# Substitutions in a minibinder against UPF0178 protein BM613_11130

The site on UPF0178 protein BM613_11130, from Sulfoacidibacillus, posed a problem of mixed chemistry. Its helices exposed leucine and isoleucine among acidic, basic and neutral polar side chains, so a binder had to cover hydrophobic patches while leaving the polar groups with partners or access to water. All structures and binding effects described here were predicted by computation, and none was measured at the bench.

Target sequence: MRIWVDADACPRGALAIIKEQAMLHGIEITTVSNYNHDLQGSNHLTVDASAQAADMAIVSRMIKGDLVITQDYGLAALALARQGMAISPMGQEFTPQNIDHLLTMRAINAKVRRSSKHAKIRGPSARTREDDLNFQHTLIEVLLRMKSAD

Starting minibinder, 93 residues: SLKELRKLQKFMVEQMKEDFLAQPIFYDDEKLLMVRVKKSKLDDVKDFLEEQGFDFSVRPSNPKHFGIIVELKTDDADEILDLYNELKEIANQ

Modelled complex:
Amino acid sequence: MRIWVDADACPRGALAIIKEQAMLHGIEITTVSNYNHDLQGSNHLTVDASAQAADMAIVSRMIKGDLVITQDYGLAALALARQGMAISPMGQEFTPQNIDHLLTMRAINAKVRRSSKHAKIRGPSARTREDDLNFQHTLIEVLLRMKSAD
Amino acid sequence: SLKELRKLQKFMVEQMKEDFLAQPIFYDDEKLLMVRVKKSKLDDVKDFLEEQGFDFSVRPSNPKHFGIIVELKTDDADEILDLYNELKEIANQ
């Protein structure tokens, strides 16, 4: 089983956590991005900058039980359809039970941002210590389930 | 030593269970123990940590469990292992 990292949108703090936890659990990492990447102890796929190149690269290669780390809800949904697991670098686990709701909220928030100054939805804030610890907790829990599914 | 701490981390990863897990985490210059326990054991674990004088924070994990971040006073692997064994015993009562 393997961890796939959508590295174009993955903060450096999250990458460091993924590397450490993968080493401790004996799980291989593959990073995917539109730029070259040299993360020691991992494989890397460089793809073109098209909107779906990373999605296509991950989904075509992943197997059941693989973990995908991404902020892209579309990619997360595809990973779940492949019977994999998906989490965000902010510690959100994507599940079959929550993915439709999360996609709906993303579409509503984008629509509200475009149409009203009074309903401003704040953009991403800087990553904090609490964000790192939340991601650590979620990652560890998911990795435990990966081992148990064997 | 760092070698001993890495050995301890791997040991704790191997011992992880659904109802109890713990892992030392070294975040920047902080020394933390990340713990997950059953909801029914949270108060007993909190009481122990308070009695021993640890600073900690509690967070939800899933409907049946709570996460706890414990600020370690030491980087001595034997002392961290002793804390782990006490927490494991409380969580498995």

Each mutant was made from the best design so far, called the template, and compared with it. All substitutions were in the binder.

## Glu14 to Gln, Tyr27 to Glu, Arg59 to Phe

The prediction for this triple mutant: probably a far worse binder. In the template, loop residue Tyr27 lay against target Arg129 and hydrogen-bonded to Asp132, while Arg59 on strand 3 engaged target Glu130, Asn134 and His137. Glu14 on helix 1 only grazed the target. The mutant could not be placed reliably, so the cause remained uncertain, although losing Arg59's salt bridge and putting an acid near target Asp132 were plausible costs.

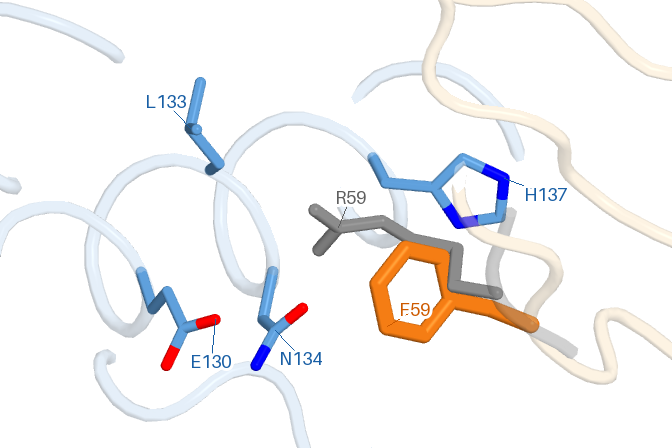
Arg59 to Phe, with the old side chain in gray, the new one in orange, and target Glu130, Leu133, Asn134 and His137 in blue. Throughout, dashed lines are the polar contacts of just the one model drawn; only those that persist from model to model count as bonds in the text.

## Leu32 to Tyr

In silico, the affinity of the Leu32 to Tyr mutant improved greatly over the template. On strand 2, leucine had touched only target Leu133, whereas tyrosine also reached Arg129. An aromatic ring can rest against both a leucine and the long side chain of an arginine, which may have helped here. Binder Tyr27 also gained packing against target Ile17 and Leu133, so part of the benefit may have been indirect. This mutant became the template.

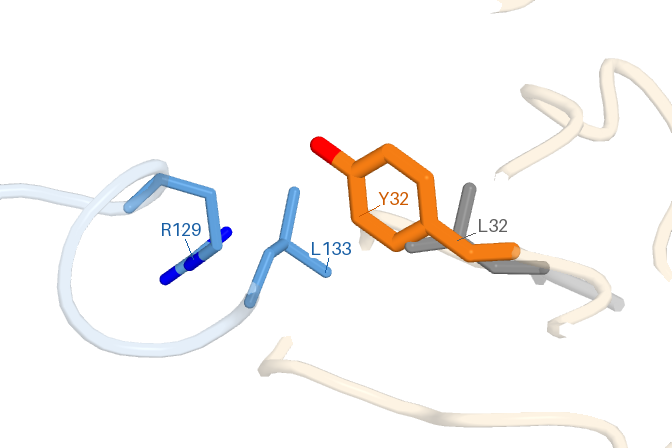
Leu32 to Tyr beside target Arg129 and Leu133.

## Leu2 to Met, Ser57 to Arg, Lys64 to Glu

Relative to the template, predicted binding improved with these substitutions. Ser57 on strand 3 had made no lasting contact, but the longer, positive arginine formed a salt bridge with target Glu130. Positions 2, on helix 1, and 64, in a loop, had no stable target contact before or after. Binder Met16, Leu21 and Gln23 also gained packing against target Ile140. The salt bridge was the likeliest explanation, though it was not tested alone. All three substitutions were carried forward.

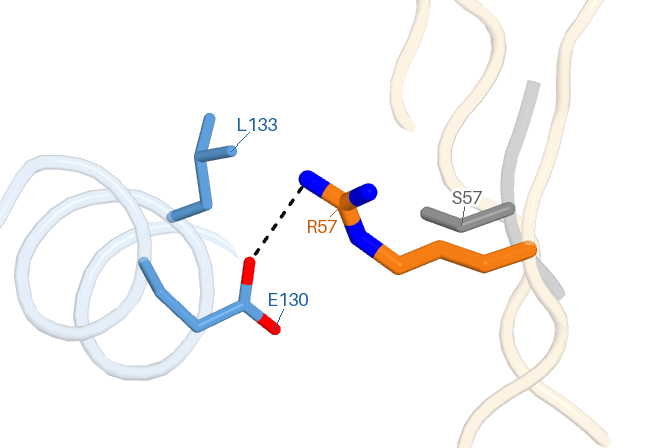
Ser57 to Arg beside target Glu130 and Leu133.

## Tyr32 to Trp, Val35 to Asn, Arg57 to Glu

Modelled binding after these substitutions was far worse than that of the template. Glu57 gave up the salt bridge to target Glu130, as expected of a charge reversal. On strand 2, Asn35 lost the backbone hydrogen bond that valine had made to target His137. Trp32 kept contact with target Leu133 and reached Arg129, so the lost polar interactions seemed likelier causes than the larger ring.

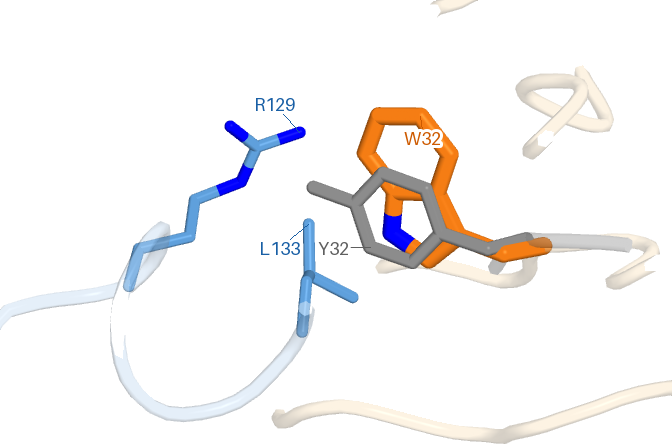
Tyr32 to Trp with target Arg129 and Leu133.

## Gln23 to Thr, Arg59 to Lys, Ile68 to Trp

The computed verdict on this mutant: probably a much weaker binder. Thr23 on strand 1 lost glutamine's hydrogen bond to target Gln21. Arg59 had bonded to target His137, Thr138 and Glu141, whereas lysine turned to Glu130 and Asn134. Trp68 on strand 4 found no lasting contact where isoleucine had brushed target His137. The whole binder shifted, and its Val13 left target Leu24 and His25, making the loss hard to assign to one substitution.

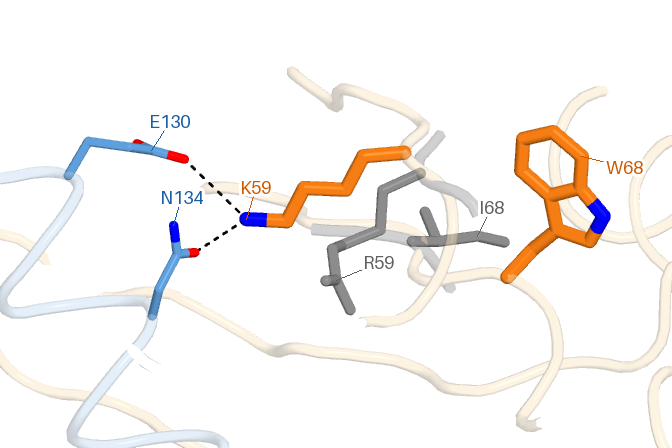
Arg59 to Lys and Ile68 to Trp with target Glu130 and Asn134, the old binder superimposed on the new pose.

## Glu18 to Ala, Leu21 to Ile, Ser61 to Leu

In silico, this mutant's affinity declined relative to the template. Ala18 lost a faint loop contact with target Leu144, and position 21 on strand 1 moved its packing from target Ile140 to Leu144. On strand 3, Leu61 replaced serine's hydrogen bond to target Glu141 with nonpolar contact against Glu141 and His137, while binder Arg59 lost its hold on that histidine. Covering polar groups without offering them partners may have been costly.

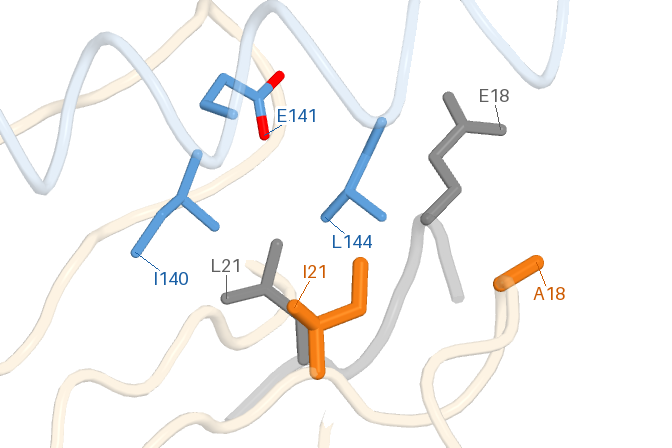
Leu21 to Ile and Glu18 to Ala near target Ile140, Glu141 and Leu144.

## Met34 to Ile

For Met34 to Ile, predicted binding stayed about level with the template. Methionine on strand 2 had spanned target Leu133, Gln136, His137 and Ile140. The shorter, branched isoleucine kept all but Leu133, which binder Ile69 picked up. Either hydrophobic side chain apparently served, and the template was kept.

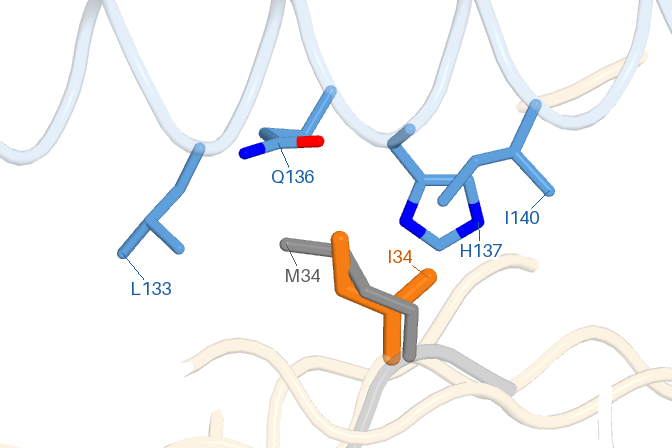
Met34 to Ile with target Leu133, Gln136, His137 and Ile140.

## Leu21 to Phe, Met34 to Ile, Arg36 to Gln

Binding after these substitutions was predicted to be better than that of the template. Leu21 had touched only target Ile140, while the phenyl ring also covered His137, Glu141 and Leu144. On strand 2, Gln36 exchanged arginine's packing against target Glu141 for a hydrogen bond to His137, and Ile34 retained target His137 and Ile140. Since Met34 to Ile had been neutral alone, the gain probably came from Phe21, Gln36 or the combination. This mutant became the template.

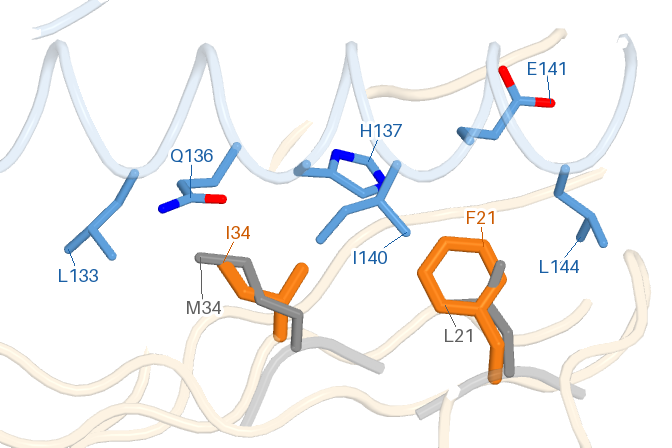
Met34 to Ile and Leu21 to Phe against target Leu133, Gln136, His137, Ile140, Glu141 and Leu144.

## Tyr27 to Asn, Ile34 to Met, Gln36 to Met

The prediction here: probably a worse binder. Asn27 lost tyrosine's packing against target Arg129, and binder Tyr32 left that arginine too. Met36 rested against target Glu141 but gave up the hydrogen bond to His137. Met34 regained target Leu133 and Gln136, and its earlier equivalence with isoleucine pointed to the other two substitutions as the cause.

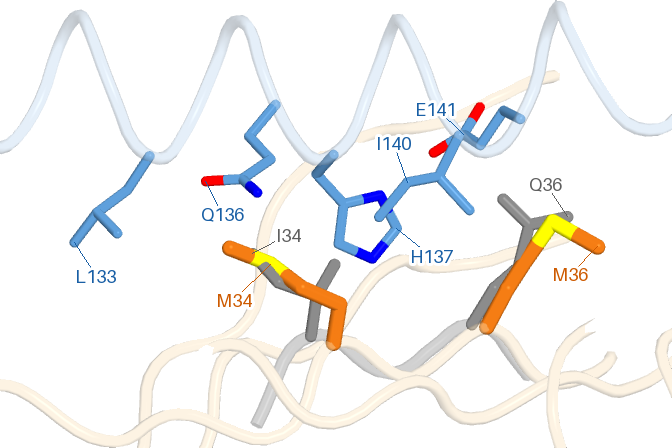
Ile34 to Met and Gln36 to Met with target Leu133, Gln136, His137, Ile140 and Glu141.

## Gln9 to Asn, Lys17 to Tyr, Gly67 to Leu

In silico, this mutant's affinity fell far below the template's. Position 9 on helix 1 still touched target Leu24, and loop position 17 still only grazed target Leu144. On strand 4, Leu67 lay against target His137, which glycine had scarcely reached, and binder Ile34 lost target Ile140. Crowding near the histidine was possible, but the contacts did not clearly explain so large a drop.

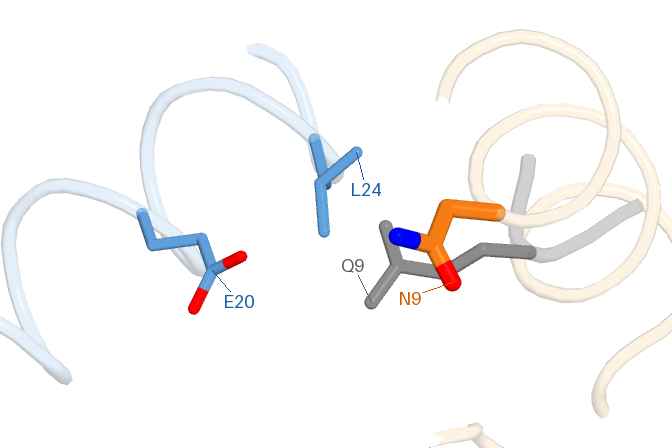
Gln9 to Asn near target Glu20 and Leu24.

## Tyr32 to Phe, Gln36 to Leu, Ser61 to Asp

Relative to the template, computed binding deteriorated sharply in this mutant. Phe32 kept tyrosine's contacts with target Arg129 and Leu133. Leu36 traded the hydrogen bond to target His137 for packing, and Asp61 placed a negative charge beside target Glu141, which serine had only brushed. Repulsion and the lost bond were plausible causes, although a role for the missing tyrosine hydroxyl could not be excluded.

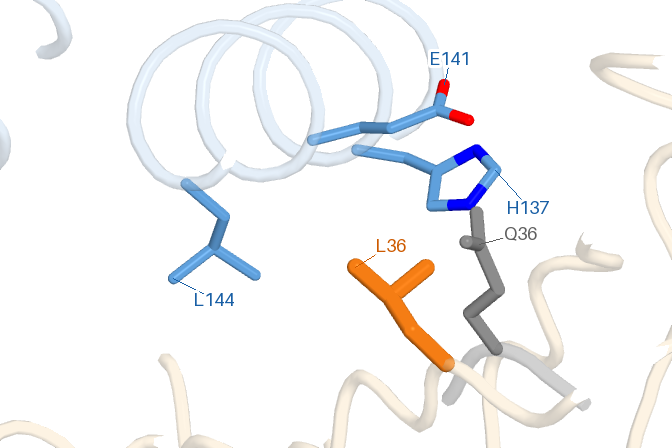
Gln36 to Leu with target His137, Glu141 and Leu144.

## Glu18 to Leu

Predicted binding after Glu18 to Leu was on par with that of the template. Leucine removed a negative charge near target Glu141 and settled against Glu141, Leu144 and Arg145. These changes looked favorable, so the contacts did not explain the neutral result. The template kept its glutamate.

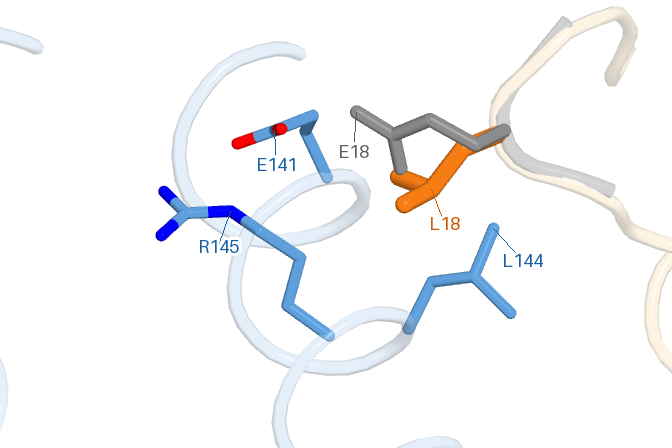
Glu18 to Leu beside target Glu141, Leu144 and Arg145.

## Glu18 to Asp, Phe21 to Leu, Ile25 to Leu

The computed verdict on these substitutions: probably a neutral change. Asp18 drew away from target Glu141, Leu21 kept only target Ile140, and position 25 on strand 1 touched target Gln136 as before. Phenylalanine's broad coverage therefore seemed dispensable, unless relief of repulsion at position 18 had offset its loss. The template was unchanged.

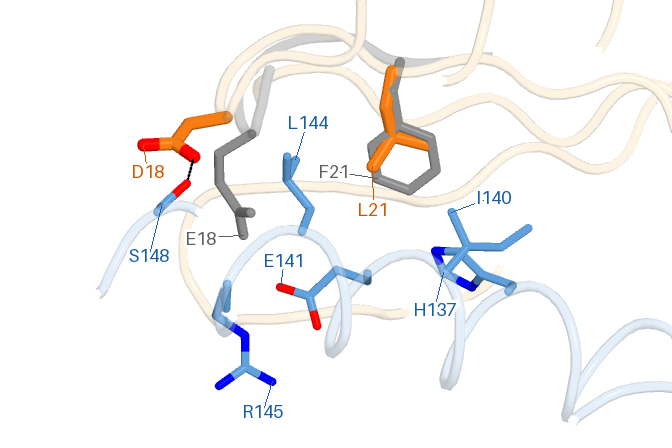
Phe21 to Leu and Glu18 to Asp with target His137, Ile140, Glu141, Leu144, Arg145 and Ser148.

## Glu30 to Lys, Gln36 to Asn, Arg59 to Tyr

In silico, this mutant's affinity dropped below the template's. The charge reversal at position 30 on strand 2 removed a salt bridge to target Arg129. Tyr59 hydrogen-bonded to target Glu130 but lost arginine's bonds to Asn134, His137 and Thr138. Asn36 preserved the bond to target His137, which made positions 30 and 59 the likelier sources of the loss.

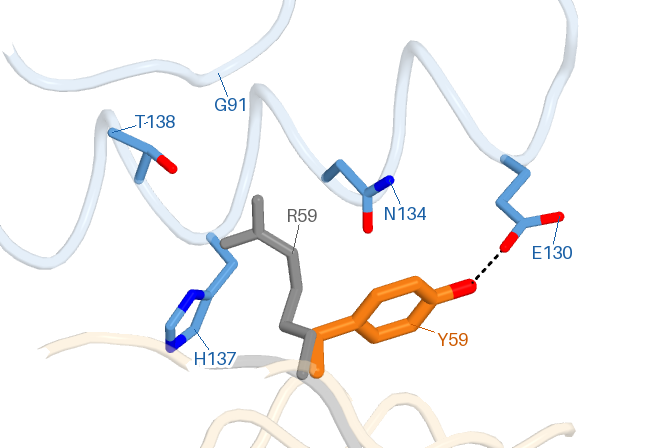
Arg59 to Tyr among target Gly91, Glu130, Asn134, His137 and Thr138.

## Glu18 to His, Tyr32 to Val, Arg59 to Asn

Relative to the template, modelled binding weakened in this mutant. His18 exchanged the repulsion from target Glu141 for contacts with Leu144, Arg145 and Ser148. However, Val32 no longer reached target Arg129, and Asn59 kept only the hydrogen bond to target His137. The shorter side chains at 32 and 59 probably lost more than the histidine added.

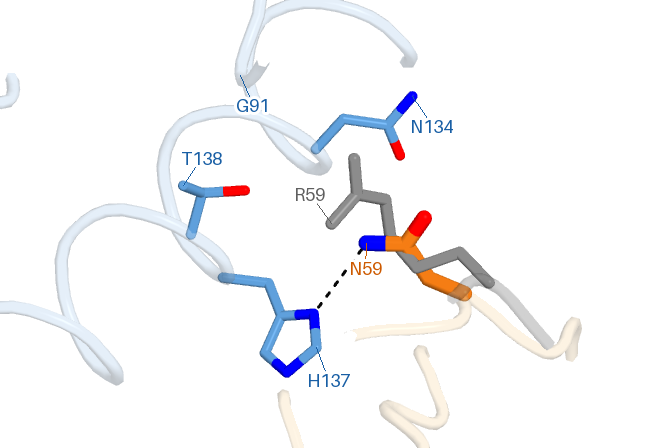
Arg59 to Asn with target Gly91, Asn134, His137 and Thr138.

## Tyr27 to Gln, Tyr32 to Arg, Arg59 to Lys

Binding after these substitutions was predicted to be far worse than that of the template. Both tyrosines had lain against target Arg129. Gln27 instead hydrogen-bonded to target Gln136, and Arg32 brought a positive charge close to target Arg129, probably repelling it. Lys59 kept its bond to target His137 but lost those to Asn134 and Thr138, consistent with an amine spanning fewer partners than arginine's guanidinium group.

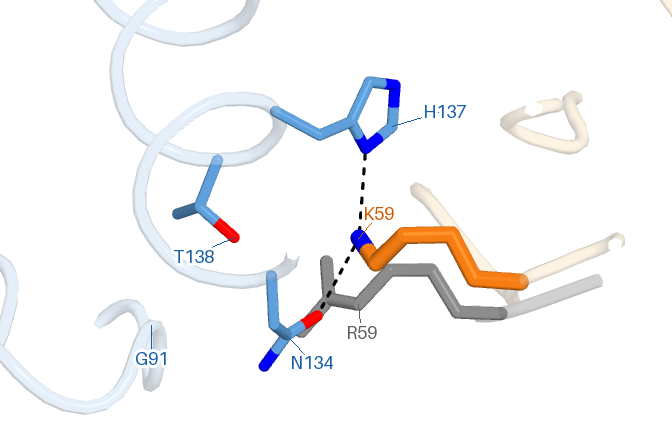
Arg59 to Lys with target Gly91, Asn134, His137 and Thr138.

## The final design

The best design combined Leu2 to Met, Leu21 to Phe, Leu32 to Tyr, Met34 to Ile, Arg36 to Gln, Ser57 to Arg and Lys64 to Glu. It was predicted to bind far better than the starting design, with a confidently modelled interface.

Final sequence: SMKELRKLQKFMVEQMKEDFFAQPIFYDDEKYLIVQVKKSKLDDVKDFLEEQGFDFRVRPSNPEHFGIIVELKTDDADEILDLYNELKEIANQ

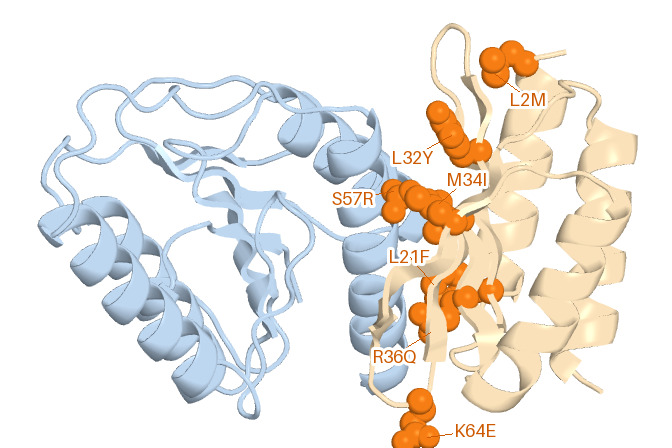
The final complex, with the target in pale blue, the binder in pale orange, and side chains that differ from the start as orange spheres.

## What the predictions favored

Around target Arg129 and Leu133, the predictions favored binder tyrosines at 27 and 32, with Glu30 supplying the opposite charge. Tyr32 had the firmest support, as the only substitution that improved predicted binding when tested alone. The target's polar stretch of Glu130, Asn134, His137 and Thr138 was best served by binder arginines at 57 and 59 and a hydrogen-bonding amide at 36, though this evidence came from combined substitutions.

Hydrophobic side chains at binder positions 16, 21 and 34 covered target Ile140 and Leu144 with some latitude: Met or Ile served at 34, and Phe or, in one combination, Leu at 21. Position 18 was also tolerant, and extra contacts there brought no predicted gain. On the other target helix, Glu20, Gln21, Leu24 and His25 were met by binder Arg6, Gln23, Gln9 and Val13.

The predictions disfavored mutants that replaced binder Tyr27 or Arg59 (the latter even with lysine), reversed the charge at 30 or 57, or placed a positive charge at 32 or a negative one at 61. They also disfavored combinations that put hydrophobic side chains at binder positions 36, 61 or 67, where target His137 and Glu141 appeared to prefer a hydrogen-bonding partner or open space.